# Antibody Fv variants against LacA

The target was the galactose-6-phosphate isomerase subunit LacA from Clostridium acetobutylicum.

Target sequence: MKIAIGADTDGFELKEHLKNYLKSKGIEVIDKTPEKGINLVKSASLVAQAVMNKEADRAVAIDEYGAGSFMVGAKHKGIICAEVSDEHSAKMTSQHNSANMLAIGAGIVGKRLAEGMLDAYIAEKYAGGRHQIRVDMLNKML

Starting Fv, with the heavy (H:) and light (L:) chains each numbered sequentially: VH: QVQLVQSGAEVKKPGASVKVSCKAFGYTFEDYAIHWVRQAPGQGLEWVGWIIPEYGLINYAQKFQGRVTMTRDTSISTAYMELSRLRSDDTAVYYCARLDLRHIPSDIWGQGTMVTVSS VL: DIQMTQSPSSVSASVGDRVTIACRASESVGFRLNWYQQRPGKAPQLLIYAASRLHSGVPSRFSGSGSGTDFTLTINSLQPEDFATYYCQQFKSLSFTFGGGTKLEIK

Computed backbone of the complex, before any changes:
Amino acid sequence: MKIAIGADTDGFELKEHLKNYLKSKGIEVIDKTPEKGINLVKSASLVAQAVMNKEADRAVAIDEYGAGSFMVGAKHKGIICAEVSDEHSAKMTSQHNSANMLAIGAGIVGKRLAEGMLDAYIAEKYAGGRHQIRVDMLNKML
Amino acid sequence: QVQLVQSGAEVKKPGASVKVSCKAFGYTFEDYAIHWVRQAPGQGLEWVGWIIPEYGLINYAQKFQGRVTMTRDTSISTAYMELSRLRSDDTAVYYCARLDLRHIPSDIWGQGTMVTVSS
Amino acid sequence: DIQMTQSPSSVSASVGDRVTIACRASESVGFRLNWYQQRPGKAPQLLIYAASRLHSGVPSRFSGSGSGTDFTLTINSLQPEDFATYYCQQFKSLSFTFGGGTKLEIK
Repeated sequence: MKIAIGADTDGFELKEHLKNYLKSKGIEVIDKTPEKGINLVKSASLVAQAVMNKEADRAVAIDEYGAGSFMVGAKHKGIICAEVSDEHSAKMTSQHNSANMLAIGAGIVGKRLAEGMLDAYIAEKYAGGRHQIRVDMLNKML
Repeated sequence: QVQLVQSGAEVKKPGASVKVSCKAFGYTFEDYAIHWVRQAPGQGLEWVGWIIPEYGLINYAQKFQGRVTMTRDTSISTAYMELSRLRSDDTAVYYCARLDLRHIPSDIWGQGTMVTVSS
Repeated sequence: DIQMTQSPSSVSASVGDRVTIACRASESVGFRLNWYQQRPGKAPQLLIYAASRLHSGVPSRFSGSGSGTDFTLTINSLQPEDFATYYCQQFKSLSFTFGGGTKLEIK
């Protein structure tokens, strides 16, 4: 799994933390905003475009609230963007809405909550859990 | 210093179209969104839609879908709202406002453009 | 669409009074709610954003509170310039919506 990550100035420190966290879990991370100071419209668009162009499987955009990155991401063609602020919402958006982009507010969540949200978002539910249950149900019906 | 300046008042007949401009001054136009809000005489505020000028990202209120078009020209820091197939209940003051995407406030408003639709 | 209901639709008050204006959303908007003040013949002006944050230059007699579905704008010790119409607006969804407004009139 490849994850594109990006942030504006307000989200930059959390982005750096989450990039290192994801790398420590063996996930390939493509940092679209390696330097601080990129504006929100550009940071969110760069990670959305990485998913649109098949450079990454999922995108994470970080700004102060998450709402702006949600607006930007949601209007990119082929992007299903979710704005989340807790582990349950991150889990549900992965399972039910097939979100390929996540918007997170650095002013809303702390580092540990953000780690848990990413764990819930990228959990192997498409590779094993929810996928497996759905396949098993379909096989029973046949 | 930071301001939005709108085009002047318009008088239109039913069935016509109107295009209102909103020119931005004193900030980087591409870093913010613009949304349009209208107010019929004696009535409340009604959201029409927003545009993010970078990449031309748009979202319209359902009520206006199919009649409204929002565009921009980033070279002159100007946003546009065009409303077609005008009817008398489209008579309103049309405002543009800057959206700061960091917290989503409408912190700077244009002066408004009166559009009158009369037979 | 998320419907925003303001109450009361109008209120009469005197200079020095404390006034409370309510805004209710048809579904949770979290803290994604703004308040605007509109004086007669003028464009709206931002008053409070994110439910409770005062915009720069707004007097401290204004305060916002609430989250989820129920929000309140409070004006302590009304001044003559506060007689205006007040609007709430949600930004939880991509389609923003305003409340119907509350007109604050001098008694």

All structures and binding outcomes described here were computed by a predictive model, and none was measured experimentally.

Variant 1. The combination of H:Y55V, H:I104M and L:F91A was disfavored by the calculation relative to the starting design, the first incumbent. In CDR-H2, H:Val55 still touched target Val41 but no longer reached Ser45. In CDR-L3, L:Ala91 lost the phenylalanine's contact with target Ala67, while H:Met104 in CDR-H3 met target Ala67 and Met71 as isoleucine had. Removing the aromatic rings probably left the interface less well filled.

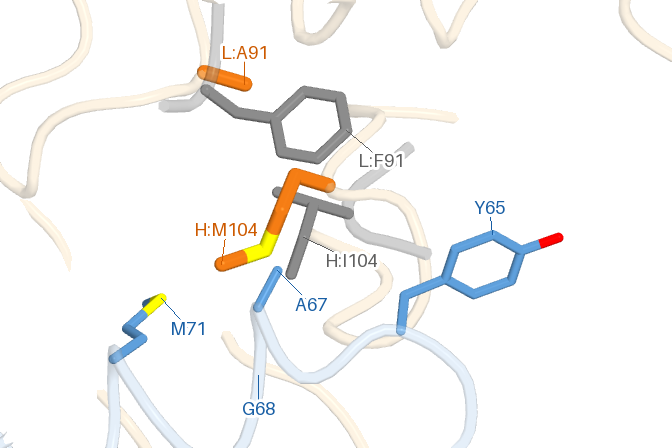
H:I104M and L:F91A near target Tyr65, Ala67, Gly68 and Met71, with old side chains gray, new ones orange and target residues blue. Dashes in these pictures mark polar contacts in a single prediction; a bond that most other predictions lack is treated as absent in the text.

Variant 2. With H:D31Q, H:H103M and L:F96Y, predicted affinity was lower. H:Asp31 in CDR-H1 had hydrogen-bonded to target Asn39, and glutamine made no lasting contact. In CDR-H3, H:Met103 stayed against target Tyr65 but gave up histidine's hydrogen bond to Glu64. L:Tyr96 in CDR-L3 preserved the contact with target Met71. The lost polar links may have mattered, although neither was tested alone.

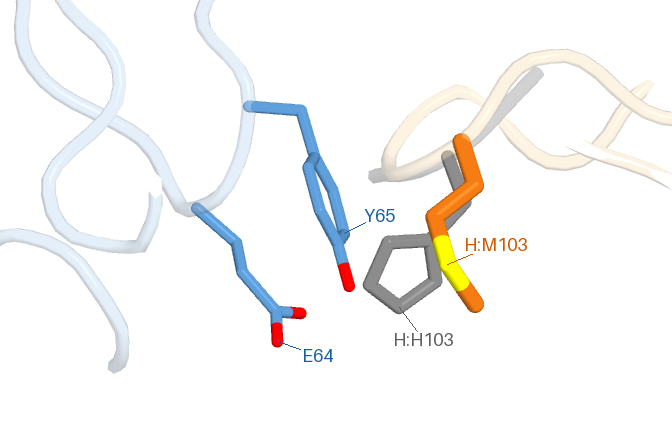
H:H103M beside target Glu64 and Tyr65.

Variant 3. H:D31E, H:Y55E and H:I58T were predicted to be tolerated, with no gain, and the incumbent stayed. H:Glu31 touched target Asn39 without the earlier hydrogen bond. H:Glu55 lost the ring's contact with target Val41 but formed a hydrogen bond to Ser45. H:Thr58 in CDR-H2 kept the bond to target Lys75, which ran through the binder's backbone and so needed no particular side chain.

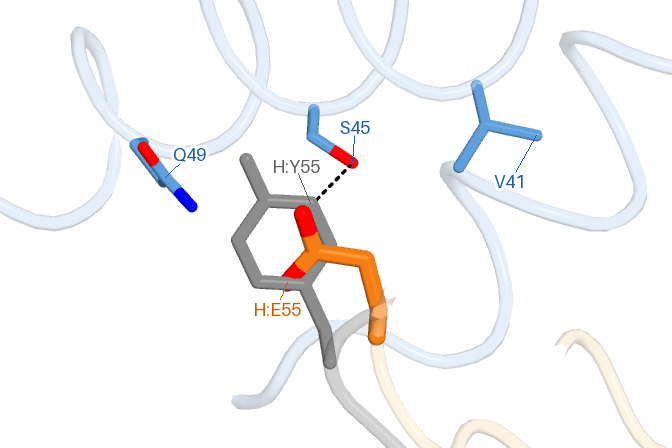
H:Y55E with target Val41, Ser45 and Gln49.

Variant 4. H:D31E, H:H103R and H:I104M gave a much higher predicted affinity and were all carried forward. Where histidine had hydrogen-bonded to target Glu64, H:Arg103 formed salt bridges with both Glu64 and Asp10, still lying against Tyr65. L:Arg53 in CDR-L2 lost its own bridge to Glu64. A long, positive side chain suited this acidic patch and was a plausible source of the gain, since H:Glu31 and H:Met104 found no new partners. The three replacements were not separated, however.

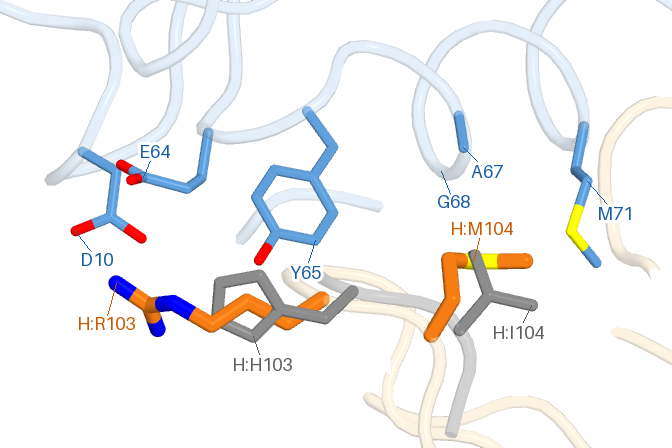
H:H103R and H:I104M among target Asp10, Glu64, Tyr65, Ala67 and Met71.

Variant 5. H:E54Y, H:Y55V and L:G30R left predicted affinity about level with the new incumbent and were not retained. In CDR-H2, H:Tyr54 covered target Val41, Lys42 and Ser45, where glutamate had met only Val41, but H:Val55 now merely grazed the surface. L:Arg30 in CDR-L1 added a hydrogen bond to target Ser85. Moving the aromatic ring along the loop seemed to gain about as much as it gave up.

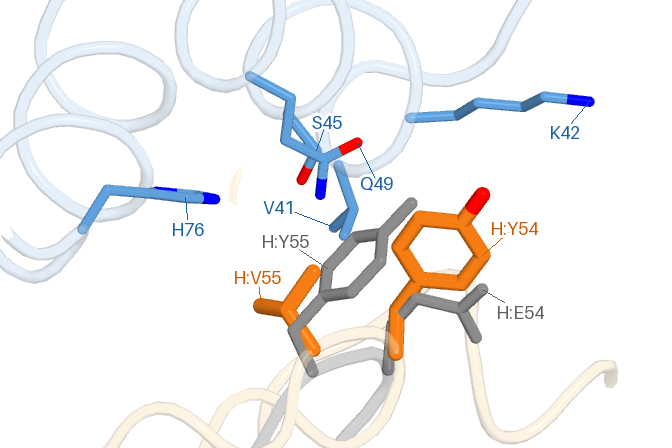
H:Y55V and H:E54Y near target Val41, Lys42, Ser45, Gln49 and His76.

Variant 6. H:E54Y and L:G30R, this time joined by L:S95N, were predicted to be damaging. H:Tyr54 hydrogen-bonded to target Lys42 and L:Arg30 to target Ser85, while neither serine nor asparagine at L:95 in CDR-L3 engaged the target. Elsewhere, H:Arg103 lost its bridge to target Glu64, and H:Ile52 and H:Leu99 came away from target Met71. Contacts at the replaced positions did not explain the decline.

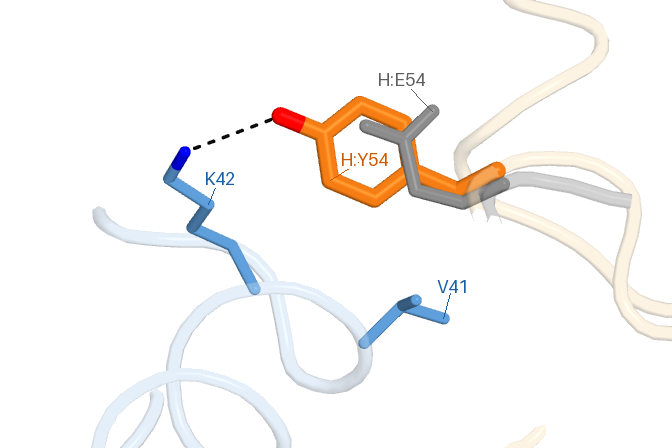
H:E54Y beside target Val41 and Lys42.

Variant 7. H:I58V, H:R103K and L:F91A lowered predicted affinity. H:Val58 preserved the backbone bond to target Lys75. H:Lys103 kept the charge and the bridge to target Glu64 but missed Asp10, which arginine's broader guanidinium group had also engaged. L:Ala91 again lost touch with target Ala67. That replacement had also been part of variant 1, so the decline could not be assigned to lysine alone.

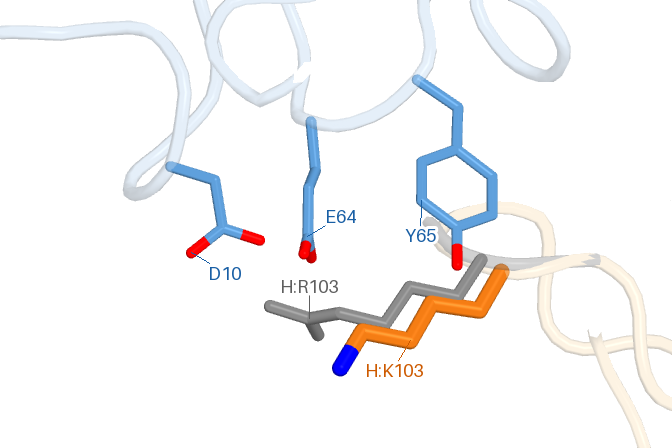
H:R103K with target Asp10, Glu64 and Tyr65.

Variant 8. Together, H:E30M, H:E54I and H:L57M were disfavored by the calculation. H:Met30 in CDR-H1 lost a faint contact with target Val41, which H:Ile54 touched as glutamate had. In CDR-H2, H:Met57 took over leucine's contacts with target Val72, Lys75 and His76. H:Ile52 slipped off target Met71, but otherwise the contacts offered little explanation. Exchanging the acids for hydrophobic residues had brought them no new partners.

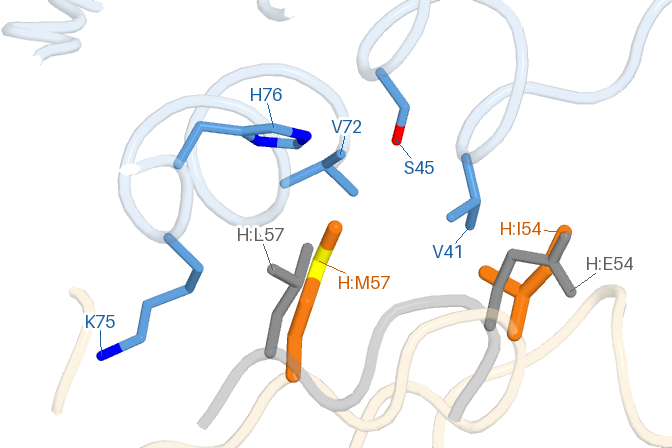
H:L57M and H:E54I near target Val41, Val72, Lys75 and His76.

Variant 9. L:G30R, L:R32L and L:K92A were predicted to be advantageous, and this variant became the incumbent. Within CDR-L1, the salt bridge to target Glu83 passed from L:Arg32 to L:Arg30, while L:Leu32 settled against target Ala67. L:Ala92 in CDR-L3 remained marginal, near target Phe70. The loop thus kept its charge pair and added a nonpolar contact. Since L:G30R had brought no net gain in variants 5 and 6, the benefit may have depended on the combination.

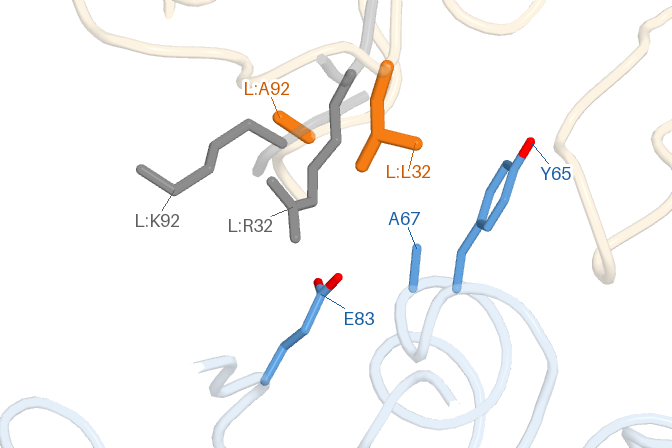
L:R32L and L:K92A with target Tyr65, Ala67 and Glu83.

Variant 10. When the reversions H:E31D and H:R103H were combined with L:F96L, predicted affinity fell. H:Asp31 recovered hydrogen bonding to target Asn39, but H:His103 offered target Glu64 a hydrogen bond in place of a salt bridge. L:Leu96 no longer reached target Met71. The restored bonds apparently did not make up for losing the charge, the aromatic contact with methionine, or both.

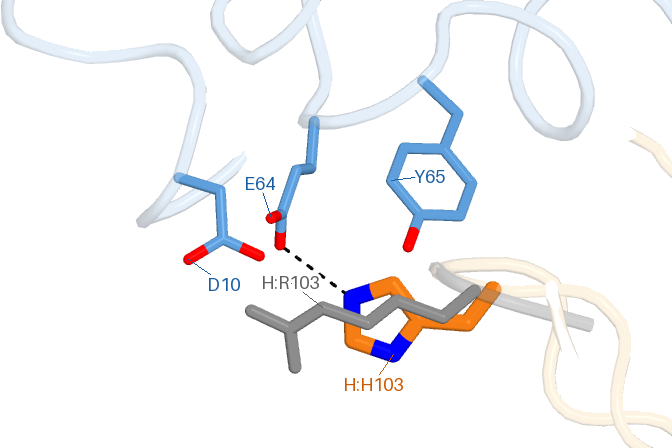
H:R103H near target Asp10, Glu64 and Tyr65.

Variant 11. H:L57Q, H:R102T and H:M104Y were predicted to be damaging. H:Gln57 kept target Lys75 but lost Val72 and His76, and the neighboring backbone bond from H:Ile58 disappeared. In CDR-H3, H:Thr102 rested on target Leu40, which arginine had only brushed, and H:Tyr104 added a hydrogen bond to the backbone of target Ala67. The poorer fit in CDR-H2 may have outweighed these additions.

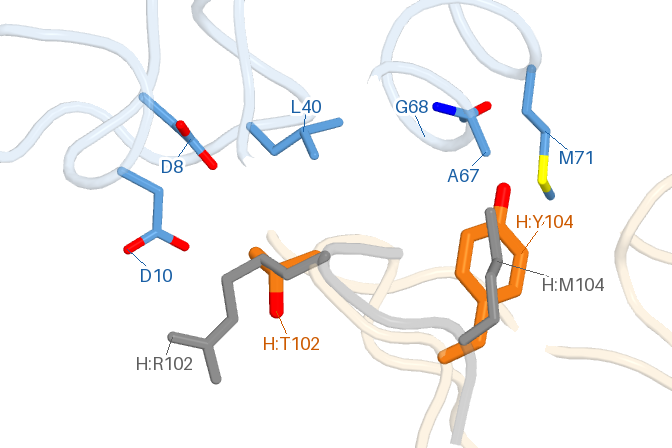
H:M104Y and H:R102T among target Asp8, Asp10, Leu40, Ala67, Gly68 and Met71.

Variant 12. With H:E31W, H:L57A and H:R102N, predicted affinity was far lower. H:Trp31 touched only target Asn39, as glutamate had, and H:Asn102 gained hydrogen bonds to target Asp8 and Asp10. The short H:Ala57 lost target Val72 and His76. As in variant 11, the cost could have come from removing the leucine, or from removing the positive charge of H:Arg102 near the target's acids.

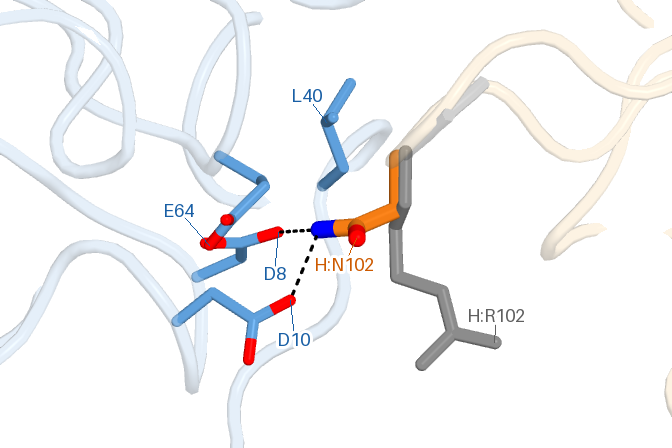
H:R102N with target Asp8, Asp10, Leu40 and Glu64.

Variant 13. H:E54Y, H:Y55V and H:I58T were slightly favored by the calculation and entered the incumbent. H:Tyr54 again spread across target Val41, Lys42 and Ser45. H:Val55 gave up tyrosine's contact with Ser45 and hydrogen bond to Lys42, leaning instead on target His76. H:Thr58 lost the backbone bond to target Lys75. Valine was seated more firmly than in variant 5, which may have tipped a nearly even trade.

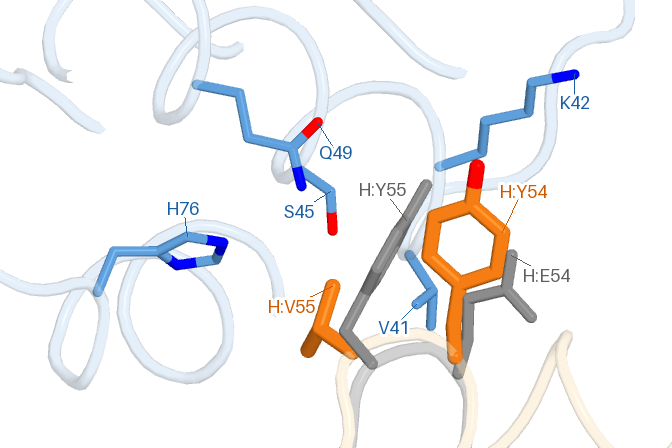
H:Y55V and H:E54Y beside target Val41, Lys42, Ser45, Gln49 and His76.

Variant 14. H:L57Y, H:R103E and L:L32M were predicted to be severely damaging. H:Tyr57 maintained the contacts with target Lys75 and His76, whereas L:Met32 only skimmed target Tyr65 and Ala67, where leucine had sat closely. H:Glu103 put a negative charge next to target Glu64. Turning a salt bridge into a repulsion was the likeliest cause, though the other replacements may have contributed.

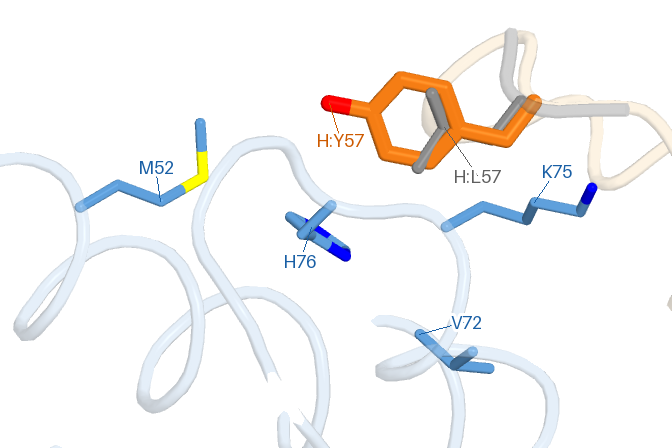
H:L57Y near target Met52, Val72, Lys75 and His76.

Variant 15. The set H:V55Y, H:R103H and L:F96L was strongly disfavored by the calculation. H:Tyr55 hydrogen-bonded to target Gln49 and touched Ser45, while H:Tyr54 lost Lys42 and Ser45, suggesting that the adjacent rings competed for space. As in variant 10, H:His103 lacked the salt bridge to target Glu64 and L:Leu96 fell short of target Met71. Those two replacements always came together, so their effects could not be told apart.

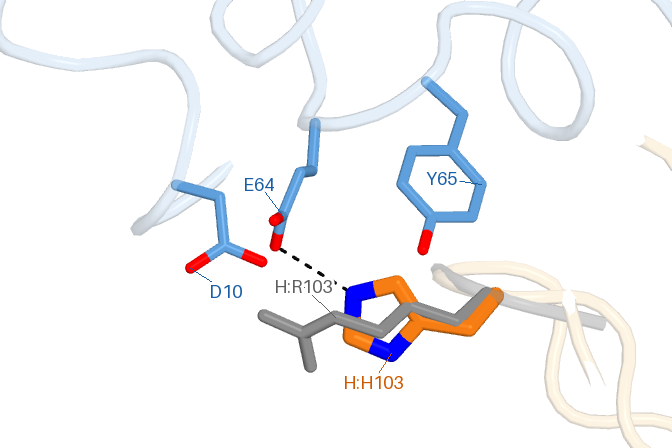
H:R103H beside target Asp10, Glu64 and Tyr65.

Variant 16. H:T58W, H:R103I and L:F31V were predicted to be tolerated but did not displace the incumbent. H:Trp58 stayed peripheral, and L:Val31 in CDR-L1 kept target Tyr65 while losing Ile108. H:Ile103 also lay against Tyr65, without arginine's bridge to Glu64. The contacts did not explain why these losses cost so little, but a positive charge at H:103 was evidently dispensable in this setting.

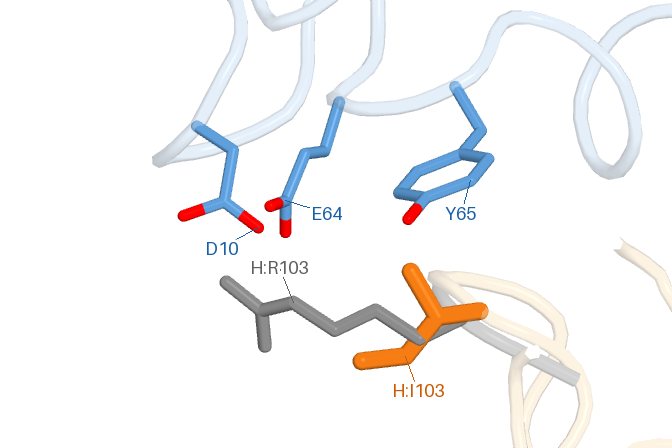
H:R103I with target Asp10, Glu64 and Tyr65.

Variant 17. After H:V55E, H:P105K and H:S106L, predicted affinity was essentially unchanged, and the incumbent stood. H:Glu55 kept valine's contact with target His76 and hydrogen-bonded to Ser45, Gln49 and His76. The two CDR-H3 positions had no stable target contact before or after. The new bonds may have been offset by the cost of desolvating a carboxylate, or by the loss of the bridge from H:Arg103 to target Glu64.

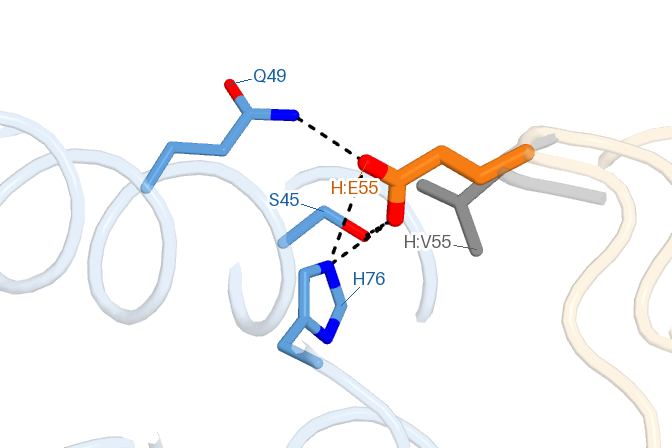
H:V55E near target Ser45, Gln49 and His76.

Variant 18. H:V55T, H:L57D and H:R103Y gave a lower predicted affinity. H:Thr55 made only glancing contact with target His76, and H:Asp57 lost that residue, keeping just Lys75. H:Tyr103 hydrogen-bonded to target Asp10 but could not form a salt bridge with Glu64. Looser contact around His76 and the missing charge pair were both plausible causes, and a new bridge from L:Glu27 to target Lys140 did not compensate.

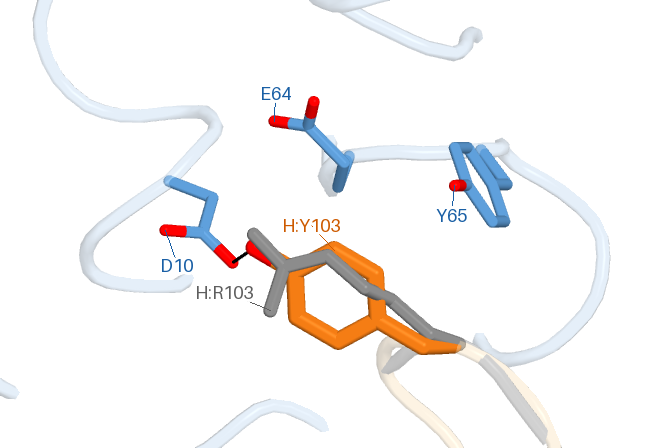
H:R103Y beside target Asp10, Glu64 and Tyr65.

The best design overall was variant 13, which carried H:D31E, H:H103R and H:I104M from variant 4, L:G30R, L:R32L and L:K92A from variant 9, and its own H:E54Y, H:Y55V and H:I58T. Its predicted affinity was far higher than that of the starting design, and its interface was modelled with confidence.

Final sequence: VH: QVQLVQSGAEVKKPGASVKVSCKAFGYTFEEYAIHWVRQAPGQGLEWVGWIIPYVGLTNYAQKFQGRVTMTRDTSISTAYMELSRLRSDDTAVYYCARLDLRRMPSDIWGQGTMVTVSS VL: DIQMTQSPSSVSASVGDRVTIACRASESVRFLLNWYQQRPGKAPQLLIYAASRLHSGVPSRFSGSGSGTDFTLTINSLQPEDFATYYCQQFASLSFTFGGGTKLEIK

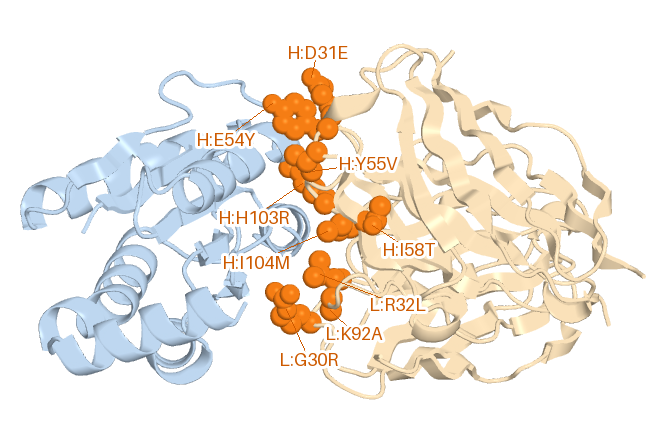
The whole final complex, with the target pale blue, the binder pale orange and side chains that differ from the start as orange spheres.

The predictions favored a binder that surrounded target Met71 with aromatic and aliphatic side chains: H:Trp50, H:Ile52, H:Leu99, H:Leu101, L:Leu94 and L:Phe96. Further nonpolar cover came from H:Met104, L:Phe31 and L:Leu32 around target Tyr65 and Ala67. The target's acids were best met by arginines, with H:Arg103 and L:Arg53 at Glu64 and L:Arg30 at Glu83, although isoleucine at H:103 was tolerated in one combination. In CDR-H2, the calculation preferred leucine at H:57 against target Lys75 and His76 and, weakly, a tyrosine at H:54 beside a smaller residue at H:55.

The clearest thing to avoid was an acid at H:103, facing target Glu64. Every variant that replaced H:Leu57, H:Arg102, L:Phe91 or L:Phe96 was also disfavored, though always alongside other replacements. Extra hydrogen bonds often brought no net gain, and the predictions rewarded complementary charge most where the nonpolar contacts were largely preserved.